Designing a minibinder against Leptospira ClpS

The target is ClpS from Leptospira biflexa serovar Patoc, an adapter protein that delivers substrates to the ATP-dependent Clp protease. The site is a mostly helical surface where aromatic and aliphatic side chains lie among charged ones.

The target sequence is: MSESNRKSYTDFNVELLEKEKQKKKLKKPDRYKVILINDDYTPQEFVVYVLAVVFRKSMDESRQIMWRAHTEGSAVCGVYSLDIARTKVAEVHKLADDAGHPLQCQLAKEEEE

The starting binder, 63 residues long, is: SEDPKEAVEEFLEFLLNSSFGLDTMRKGFKEFLKVLDADSGLSEEEIAEEERMLRKVLRKKAQ

A model of the two together, with the target as the first chain:
């Protein structure tokens, strides 16, 4: 223990707590994109309906996502934990099945930035 | 912003102008309110008002 330092044992404990917080942050569960897949049979207004109902997108954003899927083949609807993403996919498929449409979603693991 | 009332009104206007059948509109609105209530919390009065507005839309589409 050097008398040359101004740090106290309390300051050292704070640094240890901050280090432990960072470790917990780094172990957070992975996130998953829910991706809408374009098809030639599902009506565009039904795609907008699903985006509003399942993902709670504004009407403007729902139309934008629908057009992105149409032009690019797919579009991201949202990013969630695995369990929530699976639930969103199931909700889309149920709505589509009930309406007689082949609309599908897929999951993709989100890459860290 | 995150105003639940505005969100419901926009969705109802979309349904009014859509070609959906009545059953699809009822099911979608039920799911829409369920998710909205879970995210934002809705009073009984808010839910009742939005359900009254849905009935107006459904009557218009049936005629």
């Amino acid at each position: 223990m050097s008398e040359s330092n101004r740090k106290s044992y309390t300051d050292f404990n704070v640094e240890l707590l901050e280090k432990e917080k960072q470790k917990k942050k780094l172990k957070k569960p992975d996130r998953y994109k829910v991706i809408l897949i374009n098809d030639d049979y599902t009506p565009q207004e039904f795609v907008v309906y699903v985006l509003a109902v399942v993902f709670r997108k504004s009407m403007d954003e729902s139309r934008q996502i629908m057009w992105r899927a149409h032009t690019e083949g797919s579009a991201v609807c949202g990013v969630y934990s695995l369990d929530i993403a699976r639930t969103k996919v199931a909700e889309v498929h149920k709505l589509a099945d009930d309406a007689g449409h082949p609309l599908q979603c897929q999951l993709a693991k989100e890459e860290e930035e | 912003s995150e105003d639940p009332k505005e969100a419901v009104e926009e969705f109802l206007e979309f349904l009014l102008n859509s070609s959906f059948g009545l059953d699809t509109m009822r099911k979608g609105f039920k799911e829409f309110l369920k998710v909205l209530d879970a995210d934002s919390g809705l009073s009984e009065e808010e839910i009742a008002e939005e359900e009254r507005m849905l009935r107006k839309v459904l009557r218009k589409k049936a005629q």

All structures and effects described here are predictions from a model, and none has been checked at the bench.

At the start, the binder's first helix lays Phe11, Phe14 and Leu15 around target Tyr49. A loop brings Ser19 and Phe20 to target Glu45, and the second helix runs past target Tyr49 and Val53 to Arg56. Each step edits the parent sequence, meaning the best design so far, and is judged against it.

1. What happens with binder Leu15 to Tyr and Gly28 to Leu together? Leu15 rests against target Tyr49, and the backbone of Gly28 hydrogen-bonds to the same residue. The pair is predicted to be severely damaging and is dropped. The binder can no longer be placed reliably on the target. Both replacements are larger and may crowd Tyr49, but their effects cannot be separated.

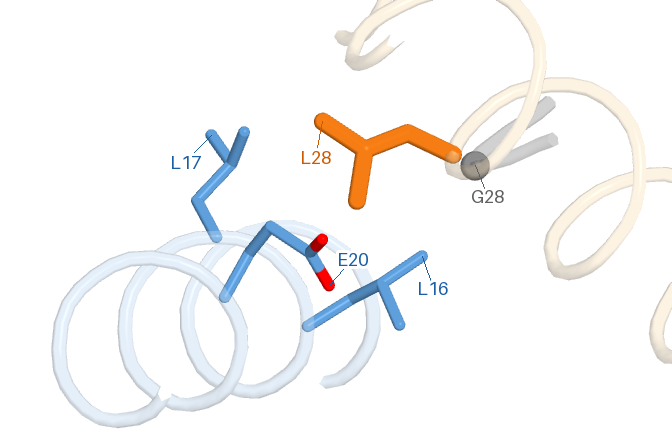
Binder Gly28 to Leu, with the old binder laid onto the new pose, the old side chain in gray, the new one in orange, and target Leu16, Leu17 and Glu20 in blue. These views use one predicted model apiece and draw its polar contacts as dashes; a bond that most other predictions lack is treated as absent in the text.

2. How does binder Ser19 to Asn fare? This loop serine hydrogen-bonds to target Glu45 through both its backbone and its side chain. Predicted binding is reduced, so Ser19 stays. Asparagine keeps only the backbone bond, while binder Phe32 leaves target Val53 and binder Asp39 settles against target Arg56. These small shifts do not establish the cause.

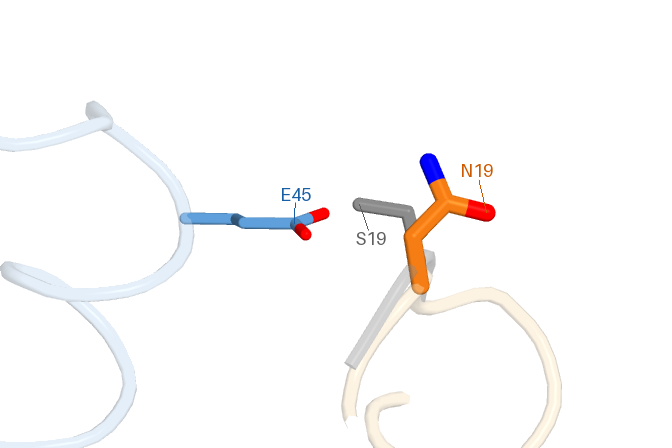
Binder Ser19 to Asn, beside target Glu45.

3. What about Phe32 to Glu with Leu36 to Trp, in the binder's second helix? Phe32 contacts target Val53, and Leu36 leans on target Arg56. This variant is expected to be a much weaker binder and is set aside. Glu32 only grazes target Ala52 and Arg56, and Trp36 finds no lasting partner. The helix also loses its backbone hydrogen bonds to target Tyr49, and binder Glu31 takes over the salt bridge to Arg56 from Asp39. Added charge, added bulk or both may displace the helix.

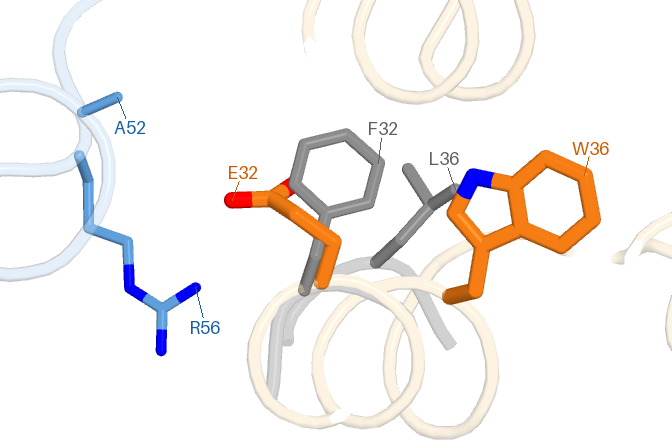
Binder Phe32 to Glu and Leu36 to Trp near target Ala52 and Arg56, with the old binder laid onto the new pose.

4. Does it matter if binder Ser19 to His comes with Phe32 to Val? The serine bonds to target Glu45, and the phenylalanine touches target Val53. Predicted binding is essentially unchanged, and the parent sequence stands. His19 keeps the backbone bond, while Val32 makes no stable contact. Binder Leu36 and Asp39 let go of target Arg56, but binder Lys27 gains a salt bridge to target Asp98. The lost contacts may be minor, or the gains may offset them.

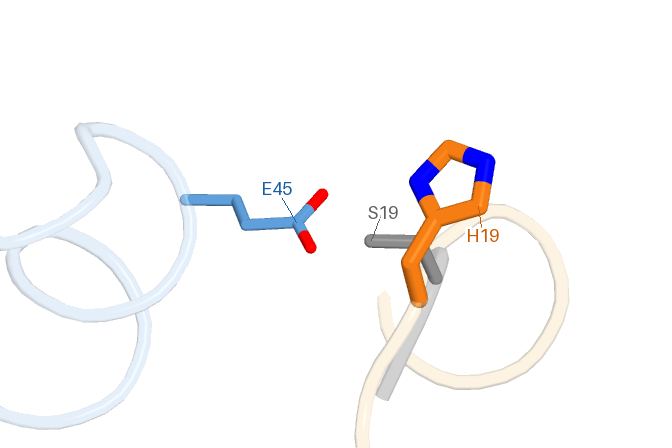
Binder Ser19 to His, beside target Glu45.

5. And binder Ser19 to Tyr alone, which puts a ring where a small side chain bonds to target Glu45? The edit is predicted to be tolerated, with no gain, and is not kept. Tyr19 holds the backbone bond and lies against target Pro43 and Glu45, while binder Phe32 and Leu36 lose their contacts. The serine's side-chain bond therefore seems replaceable.

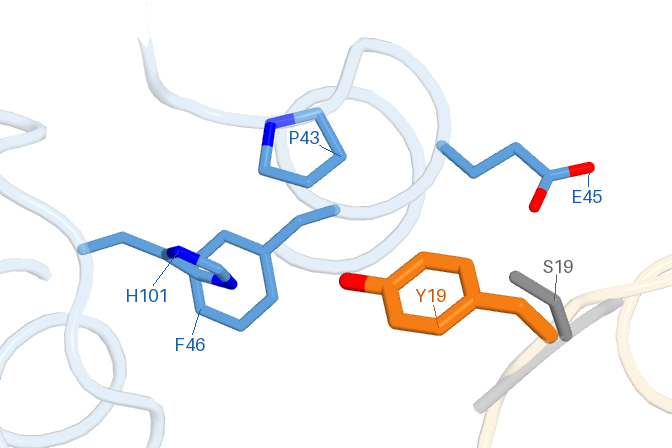
Binder Ser19 to Tyr, with target Pro43, Glu45, Phe46 and His101.

6. What follows from Phe20 to Arg, next along the binder's loop? The phenylalanine nestles against target Glu45, Phe46 and Tyr49. Predicted affinity is far lower, and the edit is discarded. No dependable bound arrangement emerges. Although arginine could in principle pair with Glu45, its charged tip is probably a poor match for the two aromatic rings.

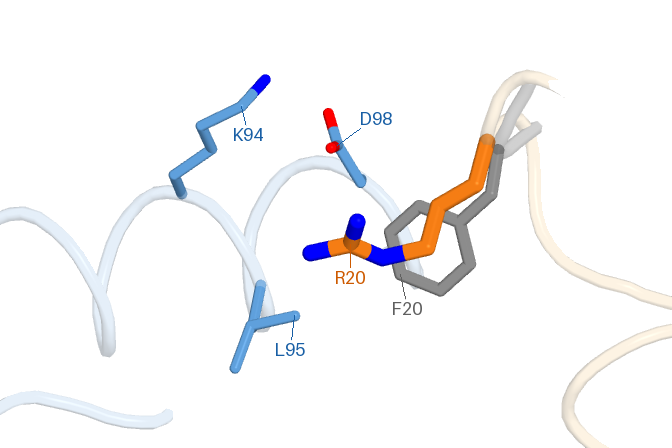
Binder Phe20 to Arg, with the old binder laid onto the new pose and target Lys94, Leu95 and Asp98 drawn.

7. How does binder Phe20 to Ile compare, with a branched hydrocarbon replacing the ring that meets target Glu45, Phe46 and Tyr49? It is expected to reduce affinity, so the parent sequence is retained. Ile20 reaches Glu45 and Tyr49 but not Phe46, which binder Thr24 now touches, and binder Phe32 and Leu36 lose their contacts. In this setting, the smaller side chain may leave the aromatic patch less well covered.

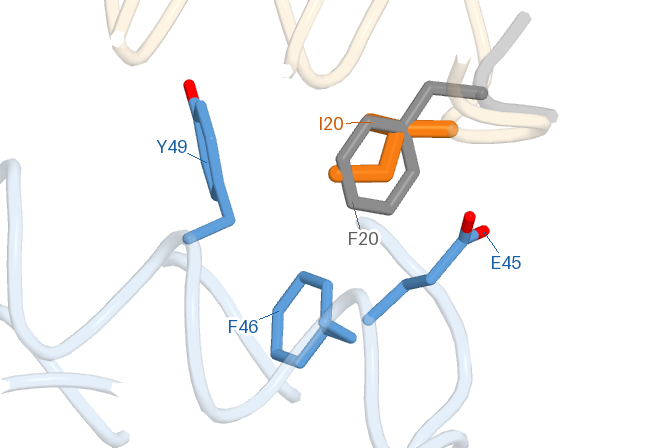
Binder Phe20 to Ile, with target Glu45, Phe46 and Tyr49.

8. What does a single hydroxyl do, in binder Phe14 to Tyr? This ring in the first helix sits among target Val48, Tyr49 and Met59. Predicted binding is greatly reduced, and Phe14 stays. Tyr14 keeps those neighbors and even hydrogen-bonds to the backbone of target Glu45. Burying a polar group in this greasy spot may cost more than the bond repays. Binder Glu10 also comes close to target Asp60, which could add repulsion.

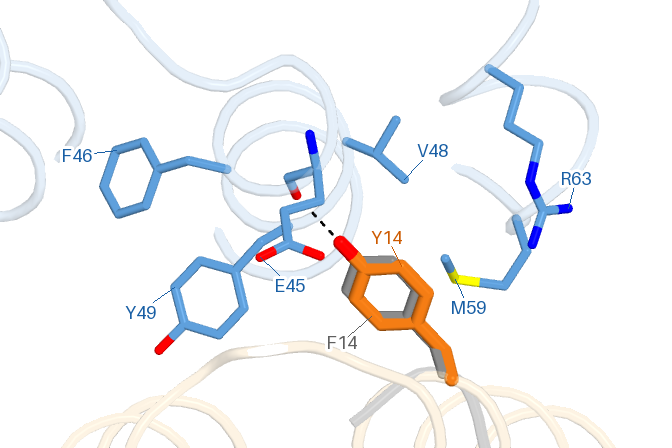
Binder Phe14 to Tyr, among target Glu45, Val48, Tyr49 and Met59.

9. Where do Thr24 to Met and Asp39 to Glu take the binder's second helix? Thr24 touches target Tyr49 and bonds to it through the backbone, while Asp39 forms a salt bridge with target Arg56. The pair is predicted to be advantageous, and both edits enter the parent sequence. Met24 keeps the Tyr49 contacts and extends to target Phe46, whereas Glu39 has no persistent partner here. Binder Phe11 also reaches target Met59. Broader nonpolar contact may help, but neither edit can be credited alone.

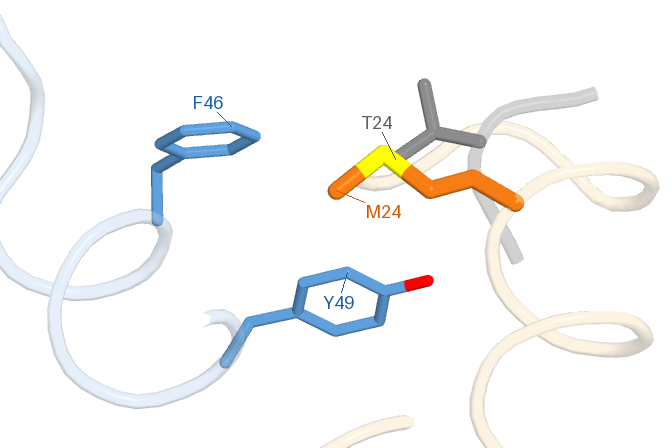
Binder Thr24 to Met, with target Phe46 and Tyr49.

10. What is the effect of binder Glu31 to Leu? In the parent sequence, this glutamate of the second helix lies against target Val53. Predicted affinity is higher, and Leu31 is carried forward. It spans target Val53 and Leu95, and binder Phe32 and Leu36 regain their contacts with target Val53 and Arg56. A hydrocarbon probably suits this nonpolar patch better than a carboxylate, which favors water.

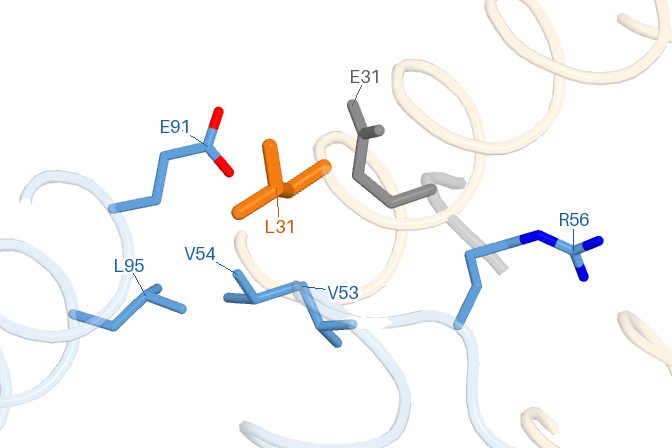
Binder Glu31 to Leu, with target Val53, Val54, Arg56, Glu91 and Leu95.

11. What comes of binder Phe14 to His together with Ser19 to His? Phe14 contacts target Val48, Tyr49 and Met59, and Ser19 bonds to target Glu45. The combination is expected to reduce affinity sharply and is not adopted. His14 keeps the same neighbors and bonds to the backbone of Tyr49, and His19 retains only its backbone bond. Binder Phe11, Leu15 and Leu36 each lose some contact. Since His19 is tolerated in step 4, polarity at position 14 is the likelier cause, although this step does not isolate it.

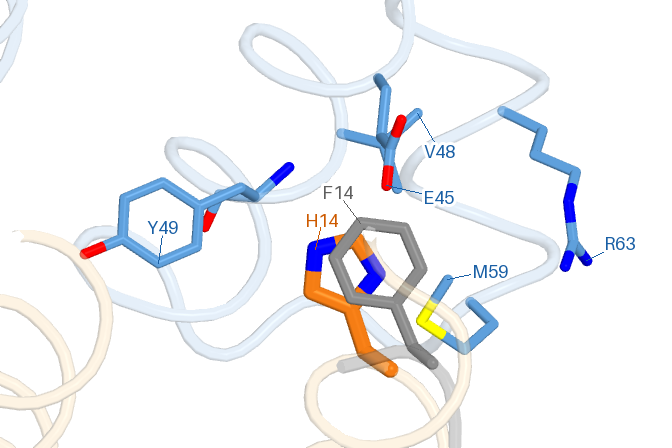
Binder Phe14 to His, among target Glu45, Val48, Tyr49 and Met59.

12. What does binder Phe20 to Ile do now that Met24, Leu31 and Glu39 are in place? The ring still meets target Glu45, Phe46 and Tyr49. Predicted binding is slightly improved, and Ile20 joins the parent sequence. It touches Phe46 and Tyr49, while binder Met24 spreads to target Leu95 and Asp98. Binder Ser18 meets Glu45 as Ser19 loses its side-chain bond. The contrast with step 7 suggests that the surroundings matter, perhaps because Met24 now shares in covering the aromatic patch.

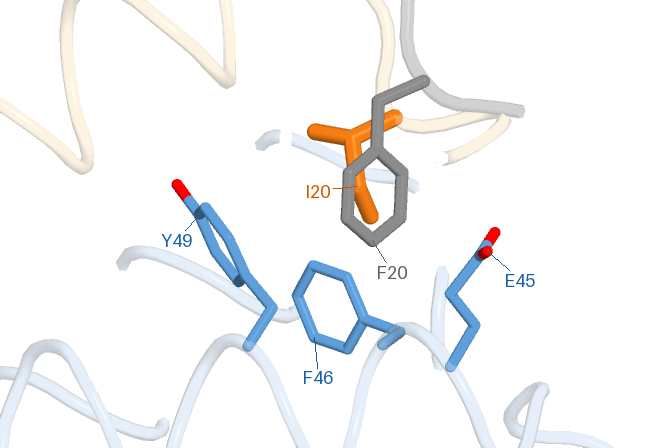
Binder Phe20 to Ile in the updated parent sequence, with target Glu45, Phe46 and Tyr49.

13. How about binder Val35 to Asn, which places an amide where valine rests on Arg56 in a target loop? The variant is expected to be a stronger binder and becomes the parent sequence. Asn35 stays against Arg56 and adds hydrogen bonds to the backbone of target Val53 and Val54. Backbone carbonyls near the end of a helix often lack partners, which may be why a polar side chain suits this spot.

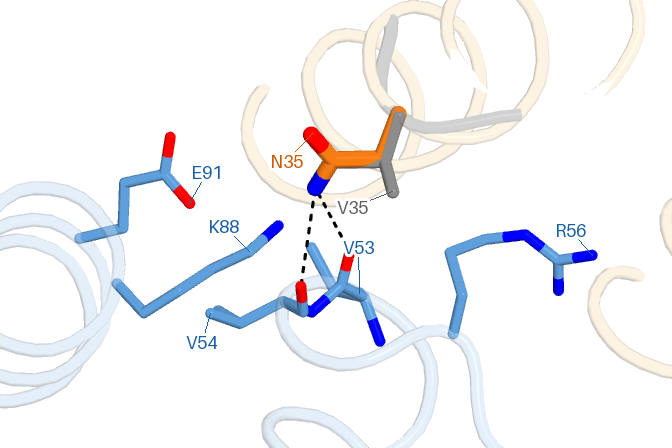
Binder Val35 to Asn, with target Val53, Val54, Arg56, Lys88 and Glu91.

14. What does a larger ring bring, in binder Phe14 to Trp? Phe14 now touches target Glu45, Val48, Tyr49 and Met59. Predicted affinity is about the same, so phenylalanine remains. Trp14 contacts the same residues, binder Lys34 gains a salt bridge to target Glu91, and binder Ser18 and Phe32 give up some contact. Taken with tyrosine and histidine, this suggests that the position accepts extra size if the ring is largely nonpolar.

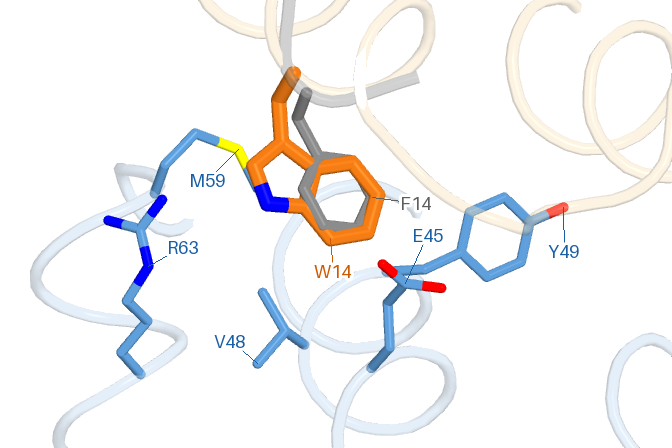
Binder Phe14 to Trp, among target Glu45, Val48, Tyr49 and Met59.

15. What if the binder takes Met24 to Glu and Arg26 to Glu? Met24 lies across target Phe46, Tyr49, Leu95, Asp98 and Ala99, while Arg26 has no regular contact with the target. The edits are predicted to be tolerated, without benefit, and neither is kept. Glu24 retains the backbone bond to Tyr49 but otherwise touches only Ala99, and Glu26 stays out of the interface. Methionine's broad contact may matter less than it appears to, or a new hydrogen bond from binder Asn35 to target Glu91 may compensate.

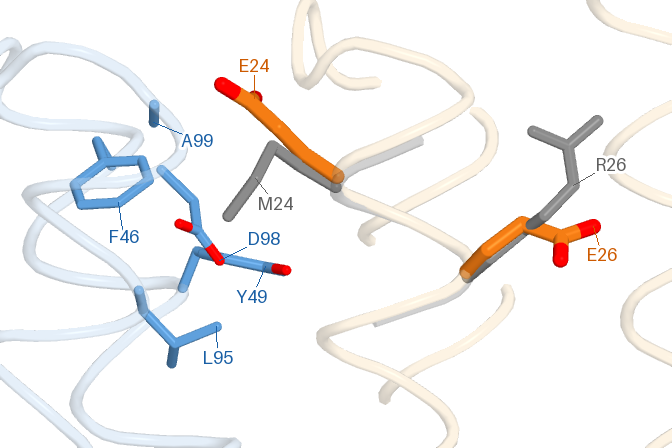
Binder Met24 to Glu and Arg26 to Glu, with target Phe46, Tyr49, Leu95, Asp98 and Ala99.

16. And binder Met24 to Ile, which shortens the side chain stretching from target Phe46 and Tyr49 to Leu95, Asp98 and Ala99? Predicted binding is practically unchanged, and Met24 stays. Ile24 gives up Phe46 and Leu95 but keeps the other contacts. Every residue tried here preserves the backbone bond to Tyr49, which may explain why the side chain can vary.

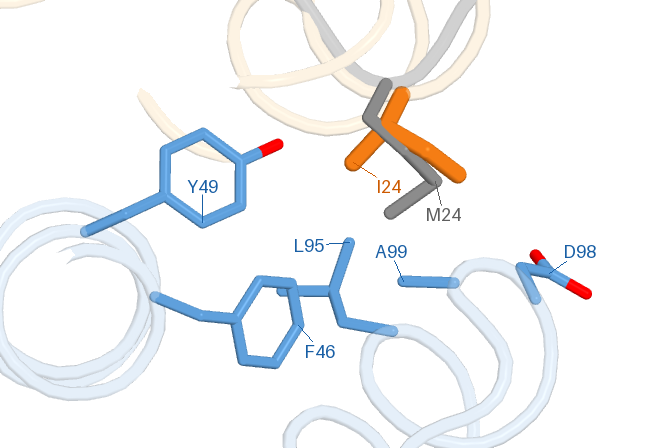
Binder Met24 to Ile, with target Phe46, Tyr49, Leu95, Asp98 and Ala99.

The best design overall comes from step 13 and carries Phe20 to Ile, Thr24 to Met, Glu31 to Leu, Val35 to Asn and Asp39 to Glu. It is expected to be a far stronger binder than the starting design, and its interface is modelled with confidence.

Its sequence is: SEDPKEAVEEFLEFLLNSSIGLDMMRKGFKLFLKNLDAESGLSEEEIAEEERMLRKVLRKKAQ

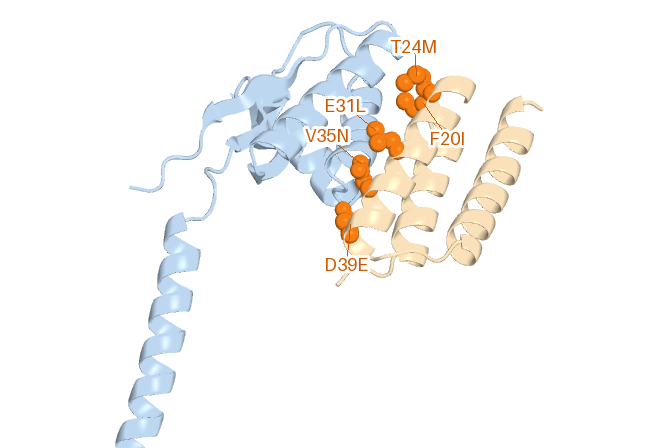
The whole final complex, with the target in pale blue, the binder in pale orange and the side chains that differ from the start as orange spheres.

What, then, does this target want from a binder? The predictions favor a nonpolar cover around target Tyr49, built from binder Phe11, Phe14, Leu15 and position 20. Position 14 suits phenylalanine or tryptophan, and position 20 suits phenylalanine or isoleucine, depending on the rest of the binder. Backbone hydrogen bonds tie binder position 19 to target Glu45, and positions 24 and 28 to target Tyr49, with some freedom of side chain at 19 and 24. The clearest predicted gains from single edits are leucine at binder position 31, against target Val53, and asparagine at 35, where the target backbone offers hydrogen bonds.

The predictions disfavor tyrosine and probably histidine at binder position 14, asparagine at 19 and arginine at 20. They also argue against enlarging 15 and 28 together, and against pairing glutamate at 32 with tryptophan at 36. Overall, they favor keeping the center of the interface nonpolar and placing polar groups at its edge, where target Arg56 and Asp98 form salt bridges with binder Glu39 and Lys27.